# A minibinder against an XRE family regulator

The target was an XRE family DNA-binding transcriptional regulator from Bacillales.

Target sequence: MVSYEKLRSLLESRGISFRTLRKEVGITSNVAANLNNDRPVSIERLAEICLYLDVPIEAVVEVLPKESD

Starting binder sequence: SNNEIEITANLITKAGEKHEVTVIAAKGDMAKFEKFQAEVEPIKDVVSIKVTYKGEIWNFDGDVELALDFARDQIQ

Folding the sequences together gives this model.
């Protein structure tokens, strides 16, 4: 599973709202909703966001292991 | 109707007040969306807004503007 908590924390630390991210990067409300709810987004959307923020992909997404059985 | 969109917003204010607002609209029925928006926008100091759409719950924290944009995009 994936988490975008790193992205949300980075935006907060830079004082950038999802509204600003949507306006400057051009992502839709559905993509923004997915990012806020740890739901899938395309790699191309993540790449656009990383270019805007000038960070590598690992700064915005974390791959989490499934629950251990 | 077979093409109606149902959206429910559940809001919690800083004071702990709970509000539930629902819209049922055909695709493109912006008059119904605007009525929904007019019911949600006056609610102040929102700390939690969750939107139910197609049986799923979408969390927008206190971002009422994003939640309304999301709802608009589904109805447009």
């Amino acid at each position: 599973m994936v988490s975008y908590e790193k992205l949300r924390s980075l935006l907060e630390s830079r004082g950038i709202s999802f509204r600003t991210l949507r306006k400057e990067v051009g992502i839709t409300s559905n993509v923004a909703a997915n990012l806020n709810n740890d739901r899938p987004v395309s790699i191309e959307r993540l790449a656009e966001i990383c270019l805007y923020l000038d960070v590598p992909i690992e700064a915005v997404v974390e791959v989490l292991p499934k629950e251990s059985d | 109707s077979n093409n109606e969109i149902e959206i429910t917003a559940n809001l919690i204010t800083k004071a702990g007040e709970k509000h539930e607002v629902t819209v049922i609209a055909a695709k493109g029925d912006m008059a119904k969306f605007e009525k929904f928006q007019a019911e949600v926008e006056p609610i102040k100091d929102v700390v939690s807004i969750k939107v139910t759409y197609k049986g799923e719950i979408w969390n927008f924290d206190g971002d009422v503007e994003l939640a309304l944009d999301f709802a608009r995009d589904q109805i447009q």

None of these binders was made or assayed; all structures and binding effects are computed predictions.

## The binder's second helix

Trial 1 made the substitution L66W, which produced tighter predicted binding. In the binder's second helix, Leu66 had rested against the target's Ala32. Trp66 kept that contact, spread across target residues Phe18, Arg22, Ser29, Ala33 and Asn36, and hydrogen-bonded to the Ser29 backbone. The binder's Trp58 also gained contact with the target's Asn37. An indole offers both a broad face and an NH donor, and this site apparently had use for both. The variant became the working design.

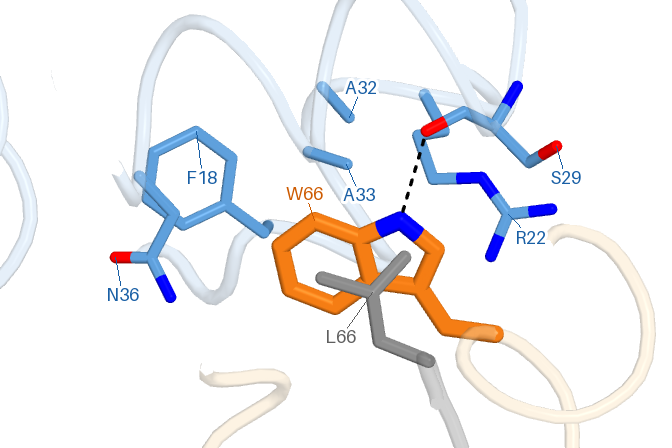
L66W, with the old side chain in gray, the new one in orange, and target residues Phe18, Arg22, Ser29, Ala32, Ala33 and Asn36 in blue. These views use one predicted model apiece and draw its polar contacts as dashes; the description keeps to bonds found in a majority of the models.

In trial 2, E65D seemed to leave predicted affinity about where it was. The binder's Glu65 had only grazed the target's Arg19, so little was probably lost when the shorter aspartate made no lasting contact. A new backbone hydrogen bond between binder Phe70 and target Ser29 brought no evident advantage, and Glu65 stayed.

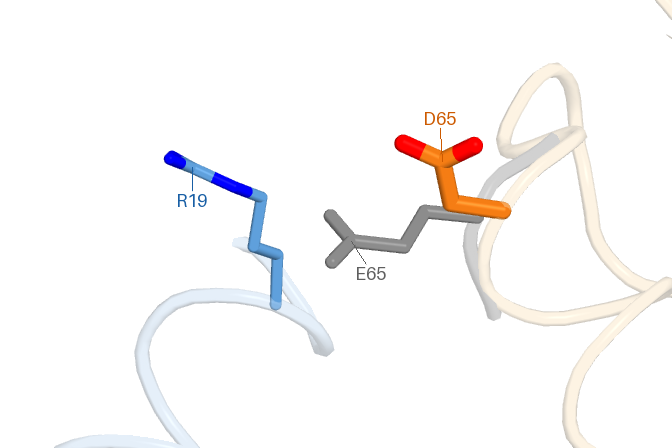
E65D beside the target's Arg19.

Trial 3 set the D73N variant against the working design, and its predicted binding was superior. The binder's Asp73 had hydrogen-bonded to the target's Ser29. Asn73 bonded to both Ser29 and Asn30 and also lay against the latter. An amide can donate hydrogen bonds as well as accept them, which may suit these neutral polar partners better than a carboxylate does. D73N was carried forward.

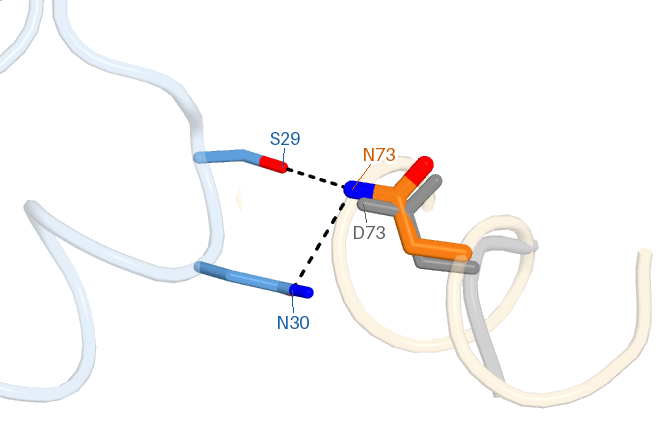
D73N with the target's Ser29 and Asn30.

## The loop and the adjoining helix

In trial 4, the form carrying D63S and D69K was predicted to perform far worse than the working design. The binder's Asp63, in the loop, and Asp69, in the helix, had formed salt bridges with the target's Arg19 and Arg22, respectively. The variant could not be placed reliably on the target and was dropped. Removing one negative charge and reversing another opposite arginines was plausibly costly, although the two effects could not be separated.

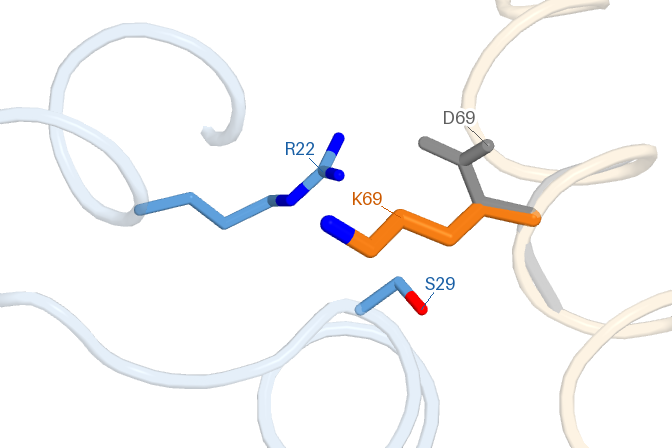
D69K near the target's Arg22 and Ser29, with the variant laid onto the earlier design's pose.

With D61F, in trial 5, the modelled complex seemed far more loosely bound. Asp61, in the binder's loop, had made only glancing contact with the target's Asn36, yet the variant had no dependable binding position. That small contact did not explain so large a loss. Aspartate was retained.

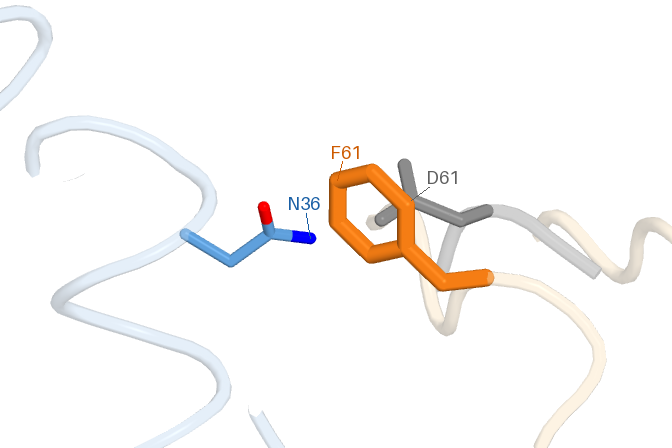
D61F beside the target's Asn36.

What W66Q produced in trial 6 was much weaker predicted binding. The binder's Trp66 had covered the target's Phe18, Ser29, Ala32, Ala33 and Asn36, and with glutamine no convincing arrangement emerged. Glutamine can also donate a hydrogen bond, which suggested that a donor without the ring was insufficient. The substitution was discarded.

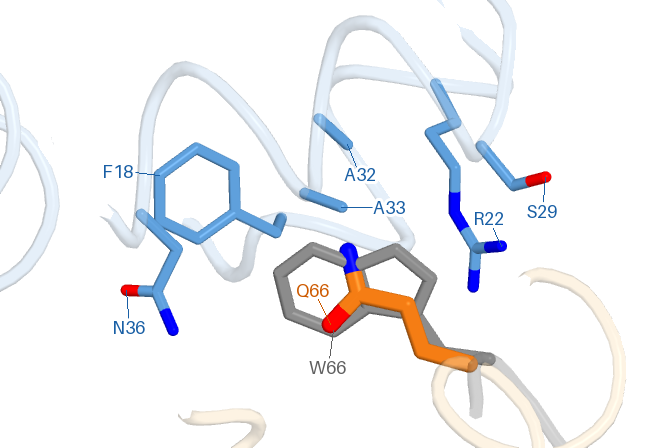
W66Q among target residues Phe18, Arg22, Ser29, Ala32, Ala33 and Asn36.

In trial 7, the reversion W66L appeared to leave computed affinity far lower. Leucine touched the target's Arg22, Ser29 and Ala32, but gave up Phe18, Ala33, Asn36 and the bond to the Ser29 backbone. Hydrophobic character alone did not seem to replace the indole, and the binder kept Trp66.

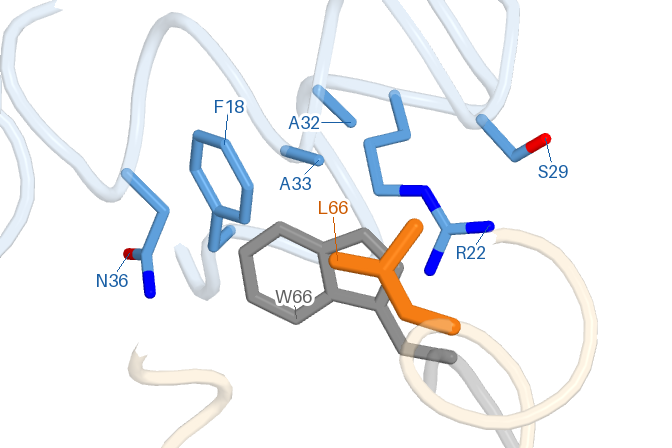
W66L with target residues Phe18, Arg22, Ser29, Ala32, Ala33 and Asn36.

## The fourth strand and the loop

When trial 8 compared a variant bearing E56W and N59H with the working design, its predicted binding was greatly inferior. Both positions lay in the binder's fourth strand. Trp56 still leaned on the target's Arg39 but lacked the salt bridge of Glu56, while His59 preserved the backbone hydrogen bonds to the target's Asn36 and Asn37. The lost charge pair was a plausible cause, though neither substitution was tried alone. Neither was kept.

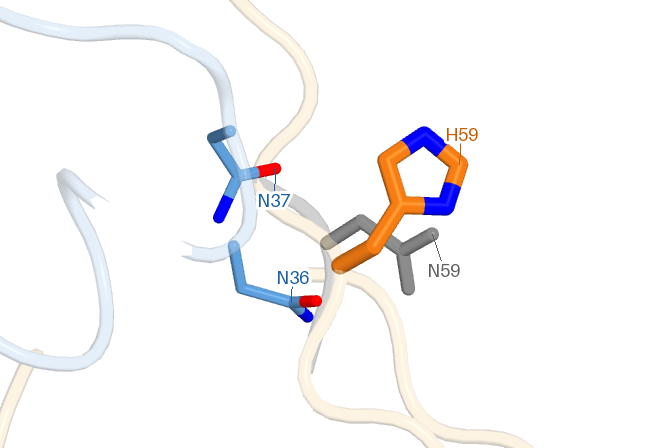
N59H with the target's Asn36 and Asn37.

Against the target, the D61Q form of trial 9 was predicted to perform on a par with the working design. Glutamine turned the binder's marginal contact with target Asn36 into a hydrogen bond. Such a bond may gain little when it merely replaces bonds to water. Asp61 remained.

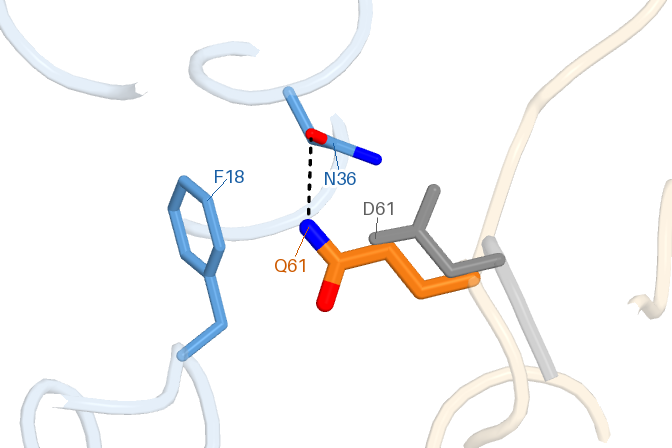
D61Q near the target's Phe18 and Asn36.

With W58T, in trial 10, the computed complex looked more loosely bound. The binder's Trp58 had extended from the strand over the target's Ala33, Asn34, Asn37 and Arg39. Threonine touched Ala33 and Asn36 and hydrogen-bonded to Asn37, and the binder shifted. Its Glu56 met target Asn37, its Phe60 moved from target Ala33 to Ser29, and its Asp61 bonded to the backbone of target Phe18. Meanwhile, its Asn59 lost the backbone bond to target Asn37, and its Glu65 lost a salt bridge to target Arg19. The large ring probably helped to seat the binder, and it was retained.

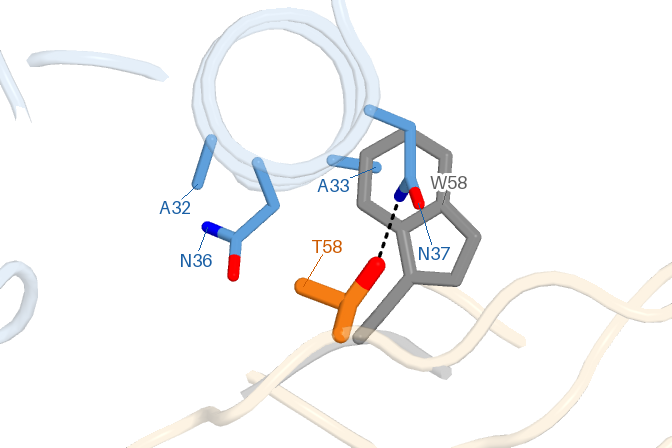
W58T with the target's Ala32, Ala33, Asn36 and Asn37, the old binder laid onto the new pose.

Trial 11 introduced F60Q, and the result was far weaker predicted binding. Phe60, in the binder's loop, had sat against the target's Ala33, whereas the variant could not be positioned with confidence. A polar amide was presumably a poor cover for the alanine's methyl group. Phe60 stayed.

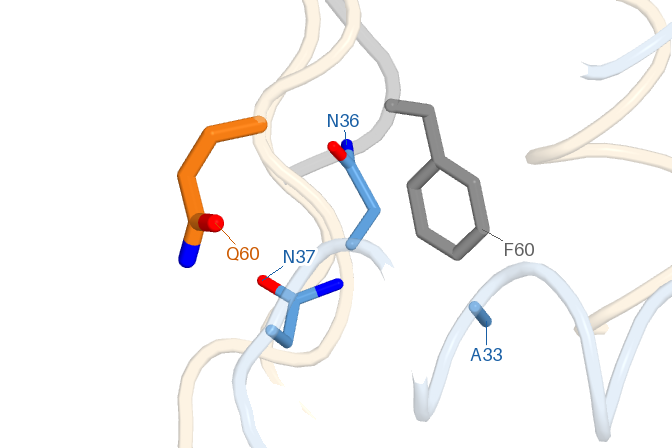
F60Q near the target's Ala33, Asn36 and Asn37, with the variant superimposed on the earlier design's pose.

## The helix face and the loop

W66T, in trial 12, seemed to leave predicted affinity much lower. The binder's Thr66 touched the target's Arg22 and Ser29 and hydrogen-bonded to Arg22, but lost the indole's other contacts, including the Ser29 backbone bond. Elsewhere, binder Asp63 gained a bond to the backbone of target Arg19, and binder Trp58 parted from target Asn34. The new polar contacts apparently could not repay the lost coverage, and the variant was set aside.

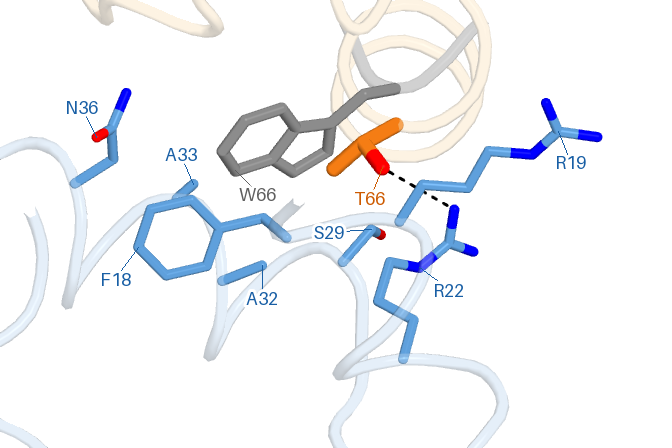
W66T among target residues Phe18, Arg19, Arg22, Ser29, Ala32, Ala33 and Asn36.

Trial 13 set a variant with D61Y and F70L against the working design, and its computed binding was far inferior. The binder's Asp61 had brushed the target's Asn36, and its helical Phe70 had lain over the target's Asn30 and Ala33. No trustworthy pose remained. An aromatic residue at 61, as in trial 5, or a smaller side chain at 70 could have been responsible, and both were dropped.

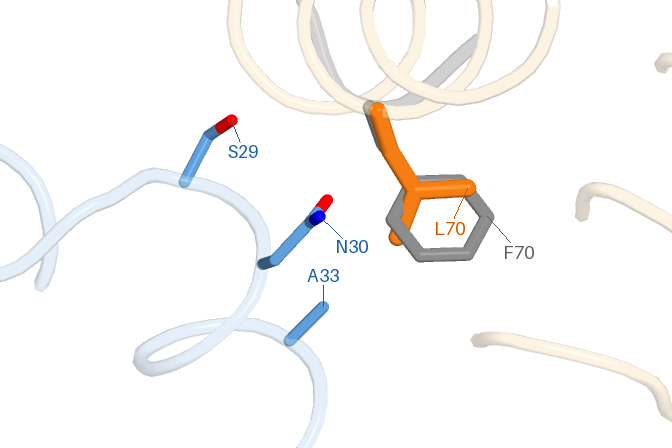
F70L with the target's Ser29, Asn30 and Ala33, the variant laid onto the earlier design's pose.

## Strand position 57

In trial 14, the I57Q form was predicted to do about as well as the working design. The binder's Ile57 had only skirted the target's Asn37 and Arg39, and glutamine kept a faint contact with Asn37. The position appeared peripheral, and the substitution was not adopted.

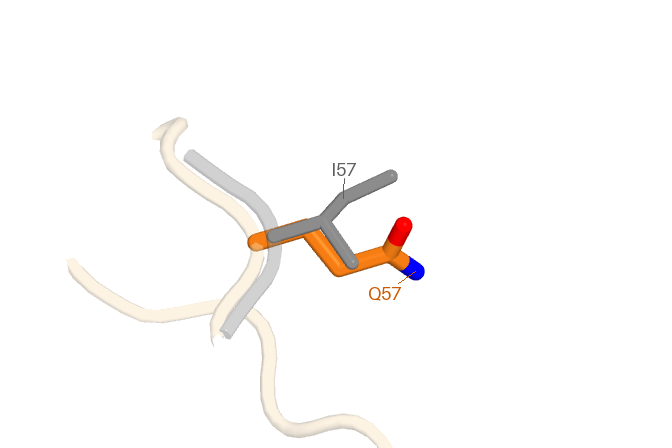
I57Q, with no target residue close enough to be drawn.

With I57V, in trial 15, the modelled complex seemed about as tightly bound as before. Valine likewise scarcely reached the target's Asn37. Tolerance of both a polar and a smaller nonpolar residue suggested that this side chain contributed little to recognition. The binder kept Ile57.

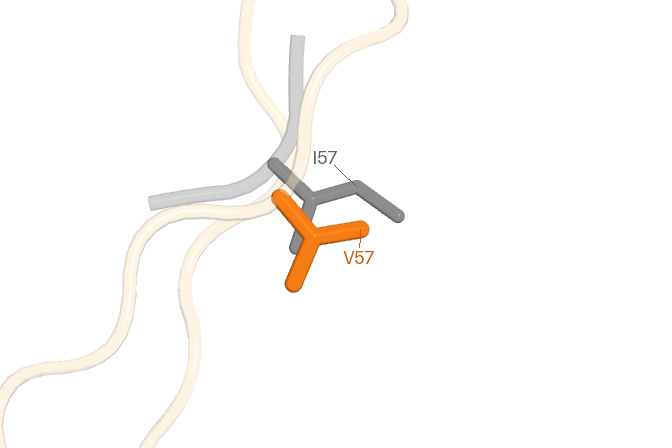
I57V, with no target residue near enough to appear.

## Contacts with the target's asparagines

What N59S and N73D together produced in trial 16 was weaker predicted binding. The binder's Ser59 maintained the backbone bonds to the target's Asn36 and Asn37, but its Asp73 lost the hydrogen bonds to the target's Ser29 and Asn30 and hardly met either. Taken with trial 3, this pointed toward position 73, without excluding a cost at 59. The pair was not kept.

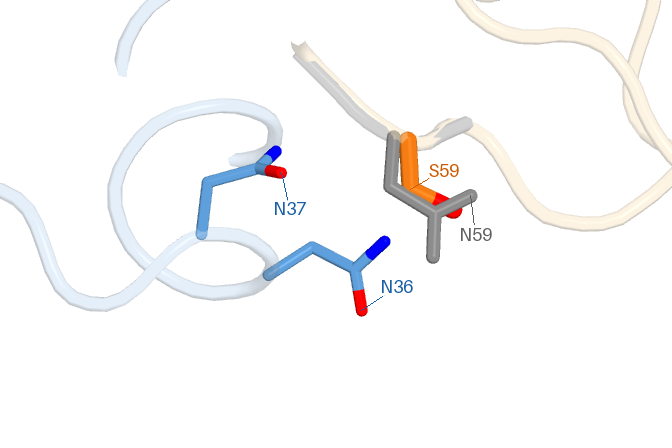
N59S beside the target's Asn36 and Asn37.

In trial 17, D61E appeared to lower the expected affinity. The longer acid came marginally within reach of the target's Phe18 as well as Asn36, engaging neither firmly. These contacts offered no clear reason for the decline, and the working design was unchanged.

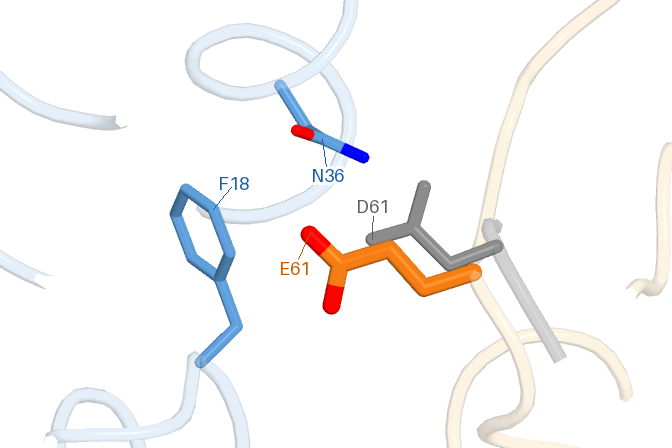
D61E near the target's Phe18 and Asn36.

Trial 18 compared a variant carrying D61N and F70W with the working design, and its predicted binding was far superior. The binder's Asn61 hydrogen-bonded to the target's Asn36, which aspartate had only grazed. Its Trp70 lay over the target's Asn30 and Ala33, as phenylalanine had. The larger ring may have covered that patch more fully, and a bond to Asn36 had brought no gain with glutamine in trial 9. Still, neither substitution was isolated, so the gain belonged to the pair. Both were kept.

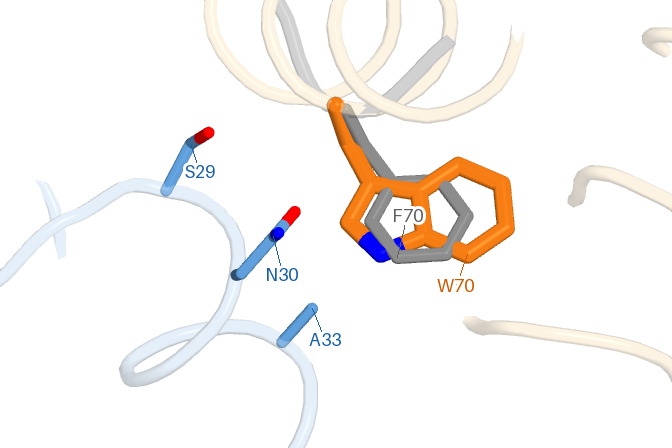
F70W with the target's Ser29, Asn30 and Ala33.

## The interface as a whole

The best design came from trial 18. It combined D61N, L66W, F70W and D73N, had a confidently modelled interface, and was predicted to bind far better than the starting binder.

Final binder sequence: SNNEIEITANLITKAGEKHEVTVIAAKGDMAKFEKFQAEVEPIKDVVSIKVTYKGEIWNFNGDVEWALDWARNQIQ

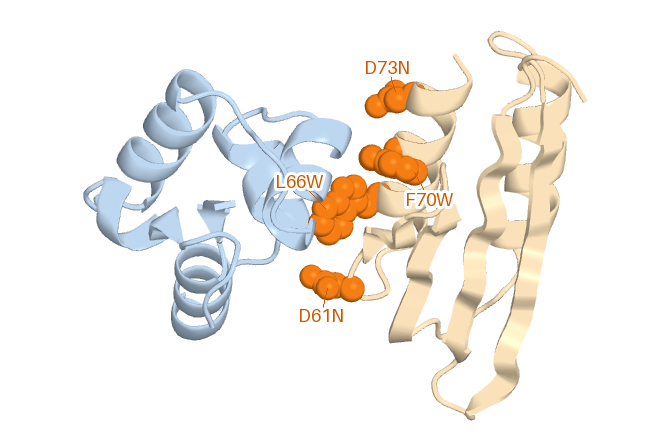
The whole final complex, with the target in pale blue, the binder in pale orange, and the side chains that differ from the start as orange spheres.

The predictions favored a group of binder aromatics around the target's Ala33: Trp58, Phe60, Trp66 and Trp70. The evidence was strongest for tryptophan at 66, with its broad coverage and its bond to the target's Ser29 backbone. Nearby, they favored neutral amides, with binder Asn73 facing target Ser29 and Asn30 and, in company with Trp70, binder Asn61 facing target Asn36. The favored design also retained acids opposite the target's arginines: Glu56 with Arg39, Asp63 with Arg19, and Glu65 and Asp69 with Arg22. Binder position 59 engaged the target through backbone bonds that survived both replacements, while 57 tolerated glutamine or valine and 65 tolerated aspartate.

The predictions disfavored smaller or polar replacements for the binder's aromatics at 58, 60 and 66, and phenylalanine or glutamate at 61. They also argued against giving up the salt bridges at 56, 63 and 69, although that evidence came only from paired substitutions.